Interviewer: What chemical problem does this site pose?

Designer: The target is a cupin type-2 domain-containing protein from Pseudomonadota. Its strands and loops mix aromatic and aliphatic side chains with acids, lysines and asparagines, so an antibody must cover greasy patches while satisfying their polar neighbors. All structures and binding changes here are computed from predicted interfaces, not measured.

Interviewer: The target sequence is: MLLHKNIKIERIISKGHTSPKTAWYDQKENEWVIVLEGAGSILFENGAEFNLKKGDYLNIPARTRHKVTRTDPDNITIWLAIHYW

The starting antibody Fv is: VH: EVQLVESGGGLVQPGGSLRLSCATSGYTFGSKRIHWMRQAPGKGLEWVAGILLYDDETSYADSVKGRFTISVDKSKNTLYLQMNSLRAEDTAVYYCARPRVMKSPNDYNGRDVWGQGTLVTVSS VL: DIQMTQSPSSLSASVGDRVTITCRASQDISGFLNWYQQKPGKAPKLLIYYADSLESGVPSRFSGSGSGTDYTLTISSLQPEDFATYYCQQNKGAPVTFGAGTKVEIK

Predicted complex (target, then binder):
């Protein structure tokens, strides 16, 4: 979508998608994410869990393990992700 | 409301075994991380083991790996710590805890919760 | 493993004093740091989570600050009930680690 020095912006569309149970995202960039439509849940390795609906956002610090544990199985979920470093 | 109550502590000889229980109430959704912590008499706090309730992923302090096993029985809302090959340095008050670890606009995980502790004494 | 270096190990202060306790992590912990208060015979009580967030029911005289590797707990006006041992804890990932503790005595 947009790529510039120290920032990457993408729109992610999912329906019922979840991360594999045995895998963690562990990226070098910070990630700010907002739900534009639908709903999803993000779980951190330290046990924090966030149930996000339309308009909710979350900042994920660099090198912080997390996974998507739920997206709305009945509707499309649209995420806007801003990766920055 | 989440409450944690430990039990199963006592006196045991070196090389012995003991199973600690942590009765939980109010925990739901299976996504939280729950830990065993310990504190030797007159000493500081030490993490022992953790389990992520989402997928039962476990982790252990190096000092207890291969000797201790954390597990959960979700039907009984009970966390366990099986302690084998006990040593004198395992003498401590053992706590189960569900930490609060992140700031969130929608923090549904609730408050930081610790049990009252249960004493394990490993002595000849 | 992430080691937490907490200082001082003990201190004595008067009621009304400003008290500062520090923790340094051996690597960046991105603000994943809690401060606990523990009184004799009791389980630890959370004061501050995620570096600077005050736990519900904790008096506003307690505050946390810091980022990266360096973190501070401040008691702005020490009260008689603040006699306790204080621990920092990093919780970015396993193993979870604690500082060695700071015993605060009130005279």

Numbering runs sequentially along each chain. What does heavy-chain Y54->L do in CDR-H2?

Designer: The predicted effect is strongly negative. The tyrosine rests against target K21, L43, K67 and T69, and with leucine the antibody cannot be placed reliably. A shorter, purely hydrophobic side chain may suit this partly polar patch poorly.

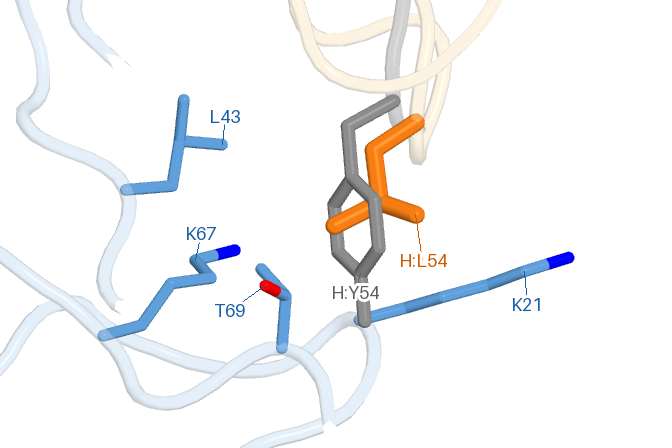
Heavy-chain Y54->L, with the old side chain gray, the new one orange, and target K21, L43, K67 and T69 blue. These views use one predicted model apiece and draw its polar contacts as dashes; a bond that most other predictions lack is treated as absent in the text.

Interviewer: And heavy-chain L52->W, in the same loop?

Designer: It ranks far lower than the starting design. Leucine sits against target W24 and L43, a natural hydrophobic match. Tryptophan may be too bulky there, though the modelled complex is too uncertain to show a clash.

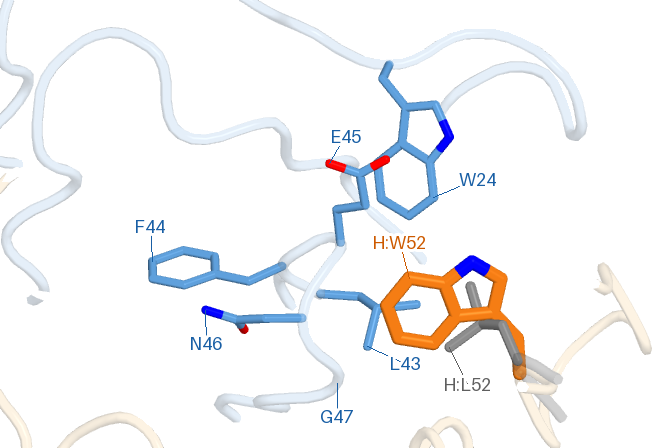
Heavy-chain L52->W beside target W24, L43 and F44.

Interviewer: What about heavy-chain D55->L/V101->G/P105->A with light-chain F32->Y?

Designer: The calculation strongly disfavors it. Originally, heavy-chain D55 forms a salt bridge with target K67, heavy-chain V101 meets target N46 and A48, and heavy-chain P105 grazes target Y57. Light-chain F32 covers target P61 and T64. Lost charge pairing and packing could both matter, but the variant has no dependable structure, and no mutation can be singled out.

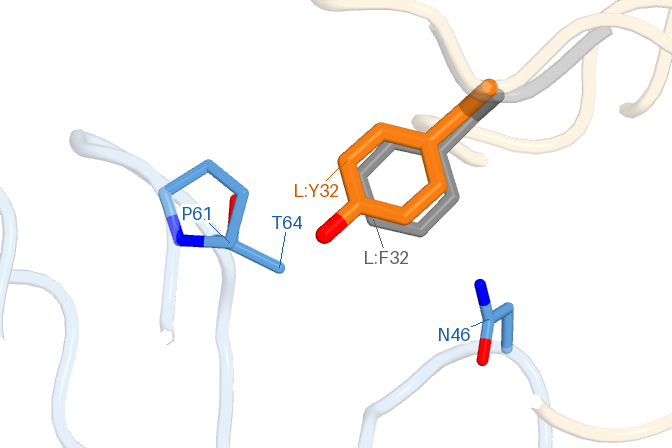
Light-chain F32->Y, overlaid on the earlier pose, with target N46, P61 and T64.

Interviewer: How does light-chain F32->W fare alone, in CDR-L1?

Designer: It is far inferior by the score. Phenylalanine lies against target P61 and T64, and a flat ring is a good partner for proline. Tryptophan leaves the binding geometry unresolved, which suggests that ring size matters as well as aromatic character.

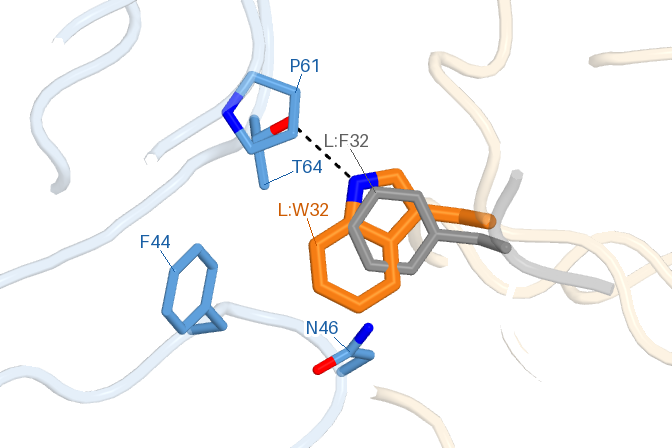
Light-chain F32->W near target F44, N46, P61 and T64.

Interviewer: Take heavy-chain S31->L/Y54->R/N109->K with light-chain F32->A.

Designer: That variant ranks much lower, with no trustworthy placement. In the starting design, heavy-chain S31 and N109 hydrogen bond to target E49, the latter through the target backbone. Both are replaced, along with the rings covering target L43 and P61, so several losses may add up.

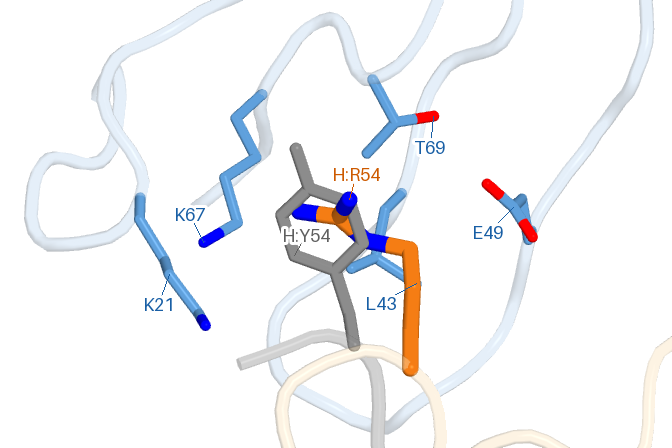
Heavy-chain Y54->R among target K21, L43, E49, K67 and T69.

Interviewer: What happens with heavy-chain Y54->F?

Designer: The predicted effect is negative, though milder than with leucine. Only the hydroxyl is removed, yet the complex becomes uncertain. I infer that a polar tip helps near target K21, K67 and T69, although no specific hydrogen bond is predicted for it.

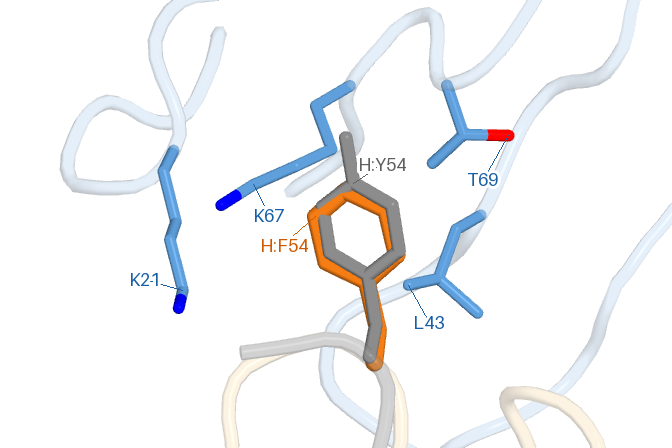
Heavy-chain Y54->F with target K21, L43, K67 and T69.

Interviewer: And its neighbor, heavy-chain D55->Y?

Designer: It is disfavored by the calculation. Aspartate touches target K21 and pairs with target K67. The tyrosine's contacts cannot be established, but a neutral ring cannot supply that salt bridge, which plausibly explains the loss.

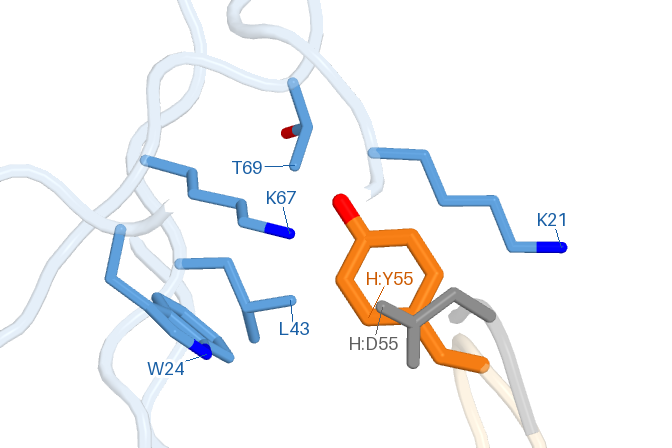
Heavy-chain D55->Y near target K21, W24 and K67.

Interviewer: What does light-chain N91->Q do in CDR-L3?

Designer: It ranks higher and becomes the current lead. Either residue hydrogen bonds through its own backbone to target N46. The new contact is next door, where light-chain K92 hydrogen bonds to target T64, so the longer side chain may help by adjusting the loop.

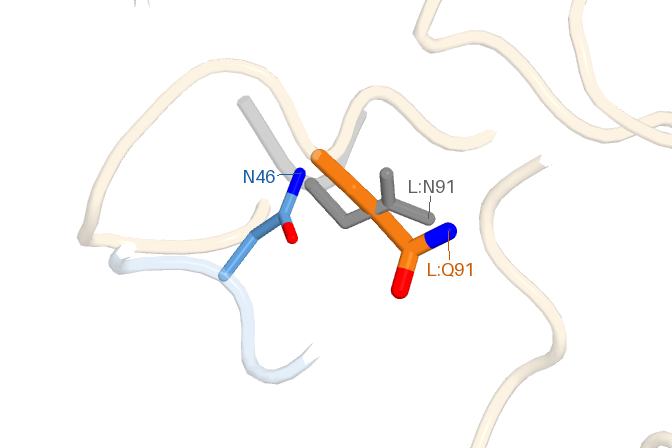
Light-chain N91->Q beside target N46.

Interviewer: From that lead, what about heavy-chain N106->S in CDR-H3?

Designer: The predicted effect is about neutral, and the mutation is not kept. In the current lead, asparagine only brushes target N51 and D56, while serine skims target E49 and N51. Trading one marginal polar contact for another apparently changes little.

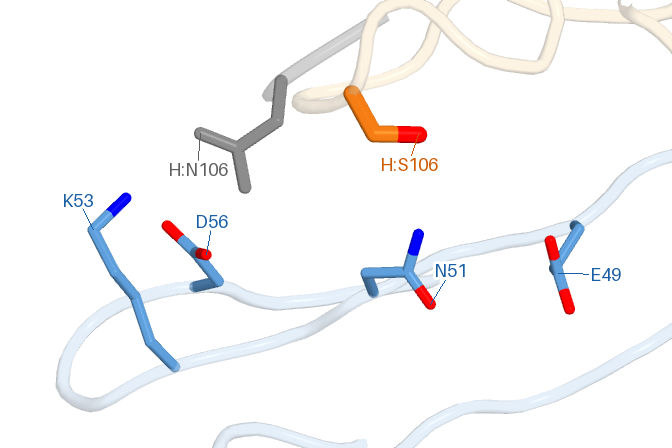
Heavy-chain N106->S with target E49, N51, K53 and D56.

Interviewer: How about light-chain S30->D in CDR-L1?

Designer: It is much inferior by the score. The small, neutral serine fits against target P61, whereas aspartate yields no convincing complex. Charged groups are costly to strip of water, and proline offers no countercharge, which may be the difficulty.

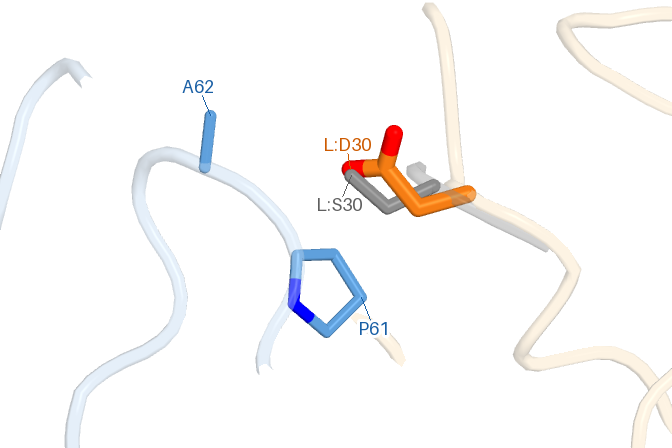
Light-chain S30->D beside target P61 and A62.

Interviewer: And heavy-chain L52->F/Y54->G/S104->P/Y108->P?

Designer: The predicted effect is large and negative. The original CDR-H2 pair covers the patch around target W24 and L43, while heavy-chain S104 and Y108 meet target F50 and N51, respectively. Glycine removes a ring and prolines may distort CDR-H3, but the resulting arrangement is unclear and the causes are inseparable.

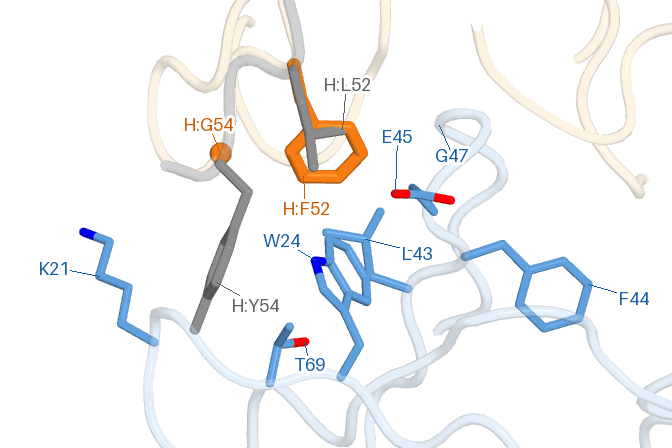
Heavy-chain L52->F/Y54->G, overlaid on the earlier pose, near target K21, W24, L43 and T69.

Interviewer: What does light-chain S30->R give?

Designer: It ranks far below the current lead. Serine's contact with target P61 gives way to an uncertain placement. Since aspartate also fares badly, the position probably needs something small and neutral rather than either charge.

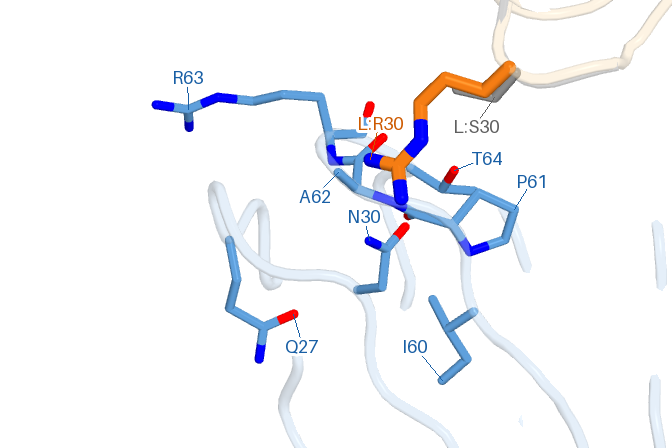
Light-chain S30->R, overlaid on the earlier pose, near target P61, A62, R63 and T64.

Interviewer: In CDR-H1, what about heavy-chain R33->N?

Designer: The calculation disfavors it. Arginine hydrogen bonds to the backbone of target E45 and leans on target N46. Asparagine keeps both interactions, adds a bond to the backbone of target N46 and touches target G47. These contacts do not explain the decline.

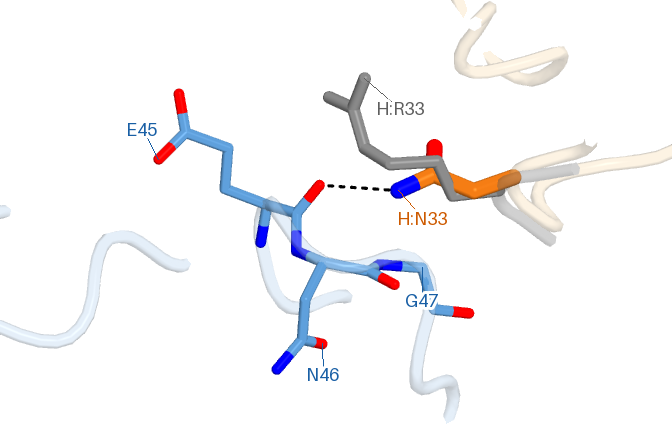
Heavy-chain R33->N with target E45, N46 and G47.

Interviewer: Consider heavy-chain S31->G/R33->K/D55->F with light-chain F32->Y.

Designer: That variant is far inferior by the score, and its pose is unreliable. In the current lead, heavy-chain S31 has no stable contact, but heavy-chain R33 meets target E45 and N46, heavy-chain D55 meets target K21, and light-chain F32 covers target F44, P61 and T64. Light-chain F32->Y never appears alone, so its share is unknown.

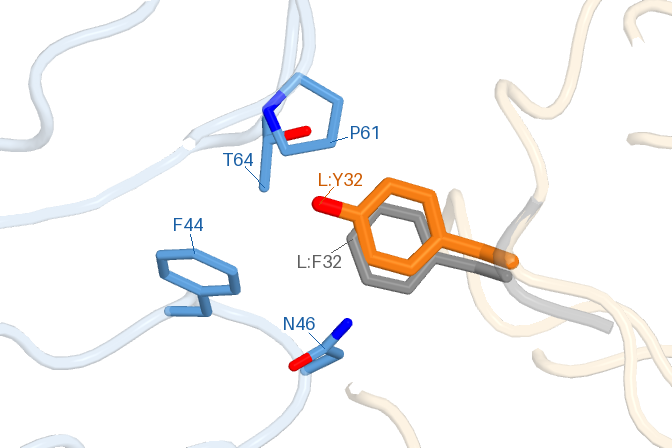
Light-chain F32->Y, overlaid on the earlier pose, with target F44, N46, P61 and T64.

Interviewer: How does heavy-chain Y54->E compare?

Designer: It ranks lower. Tyrosine here spans target K21, L43 and T69. Glutamate retains only target L43 and approaches the negatively charged target E49, so reduced coverage and repulsion are both plausible costs.

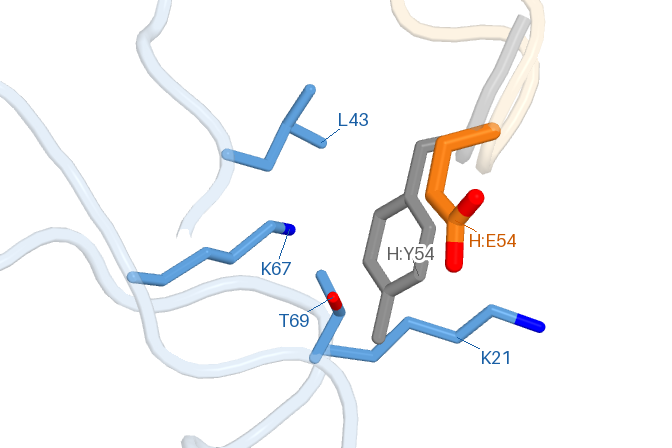
Heavy-chain Y54->E among target K21, L43, K67 and T69.

Interviewer: What about heavy-chain R33->L/I34->M/P99->L/M102->P?

Designer: The calculation favors it, and all four mutations enter the current lead. Heavy-chain L33 stays against target N46 but gives up arginine's bond to the target E45 backbone. Heavy-chain P102 only grazes target A48 and F50, where methionine rests on target F44 and F50. Heavy-chain positions 34 and 99 make no persistent contact before or after.

Elsewhere, heavy-chain E57 gains packing and a hydrogen bond with target W24, and light-chain Q91 settles against target N46, while light-chain F32 loses target P61. The loops may be reseating, but no single mutation can take the credit.

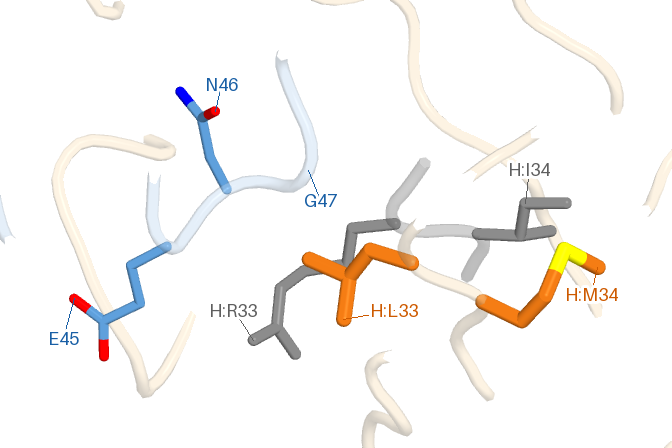
Heavy-chain R33->L/I34->M with target E45, N46 and G47.

Interviewer: And light-chain P95->T in CDR-L3?

Designer: It is superior by the score and is carried forward. Neither residue steadily touches the target, so releasing proline's backbone constraint may act indirectly. Heavy-chain Y54 and D55 gain contact with target K67 and K21, respectively. Against that, heavy-chain K32 loses a salt bridge to target E49, heavy-chain L52 leaves target L43, and heavy-chain E57 loses its packing against target W24 and nears the like charge of target E45. This mixed exchange does not clearly explain the gain.

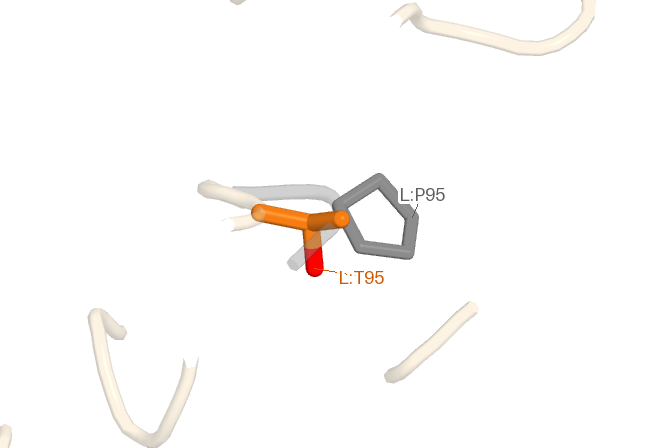
Light-chain P95->T, with no target residue close enough to be drawn.

Interviewer: What does heavy-chain N109->G do in CDR-H3?

Designer: The predicted effect is negative, so asparagine stays. Its hydrogen bond to the backbone of target E49 disappears with glycine. Heavy-chain P102, S104 and P105 also lose contacts with target F50, N51 and L52, respectively, suggesting that asparagine holds the loop along this strand.

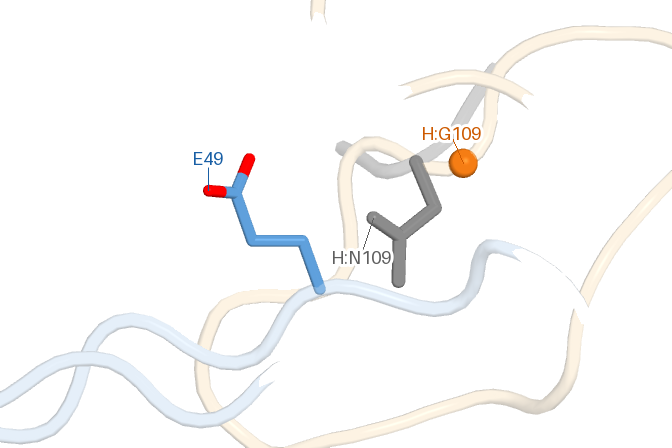
Heavy-chain N109->G beside target E49.

Interviewer: Which design ranks highest overall?

Designer: The one combining heavy-chain R33->L/I34->M/P99->L/M102->P with light-chain N91->Q/P95->T. It ranks far higher than the start, and its predicted interface is moderately confident.

Its sequence is: VH: EVQLVESGGGLVQPGGSLRLSCATSGYTFGSKLMHWMRQAPGKGLEWVAGILLYDDETSYADSVKGRFTISVDKSKNTLYLQMNSLRAEDTAVYYCARLRVPKSPNDYNGRDVWGQGTLVTVSS VL: DIQMTQSPSSLSASVGDRVTITCRASQDISGFLNWYQQKPGKAPKLLIYYADSLESGVPSRFSGSGSGTDYTLTISSLQPEDFATYYCQQQKGATVTFGAGTKVEIK

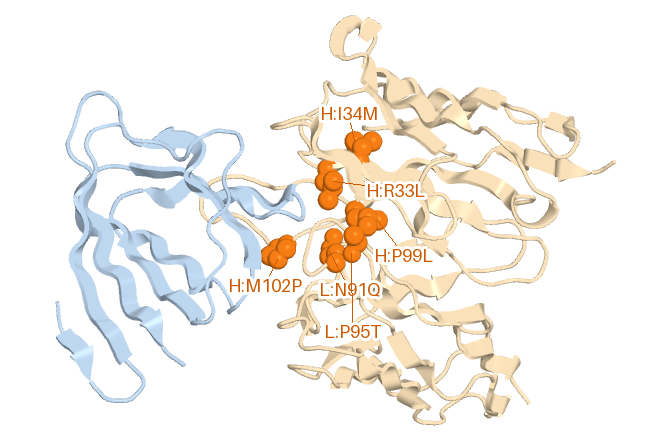
The final complex, with the target pale blue, the binder pale orange, and side chains that differ from the start as orange spheres.

Interviewer: So what does this target want from a binder?

Designer: In CDR-H2, the predictions favor a moderately sized hydrophobe, heavy-chain L52, against target W24. They favor tyrosine, hydroxyl included, at heavy-chain 54 across target K21, L43, K67 and T69, and an acid at heavy-chain 55 to pair with target K67.

Along the target strand, they favor hydrogen bonding from CDR-H3, with heavy-chain N109 on the backbone of target E49. Heavy-chain S104, N106 and D107 also bond to target N51, although serine ranks about equally at heavy-chain 106 in an earlier lead.

Around target P61, they prefer the small, neutral light-chain S30 and the compact ring of light-chain F32, with light-chain K92 bonding to target A62 and T64. Light-chain Q91 and T95 appear to help indirectly, and the four heavy-chain mutations are supported only as a set.

The predictions argue against tryptophan at heavy-chain 52 or light-chain 32, charge at light-chain 30, asparagine at heavy-chain 33, and giving up heavy-chain Y54, D55 or N109. They favor keeping the main contacts while adjusting the loops that present them.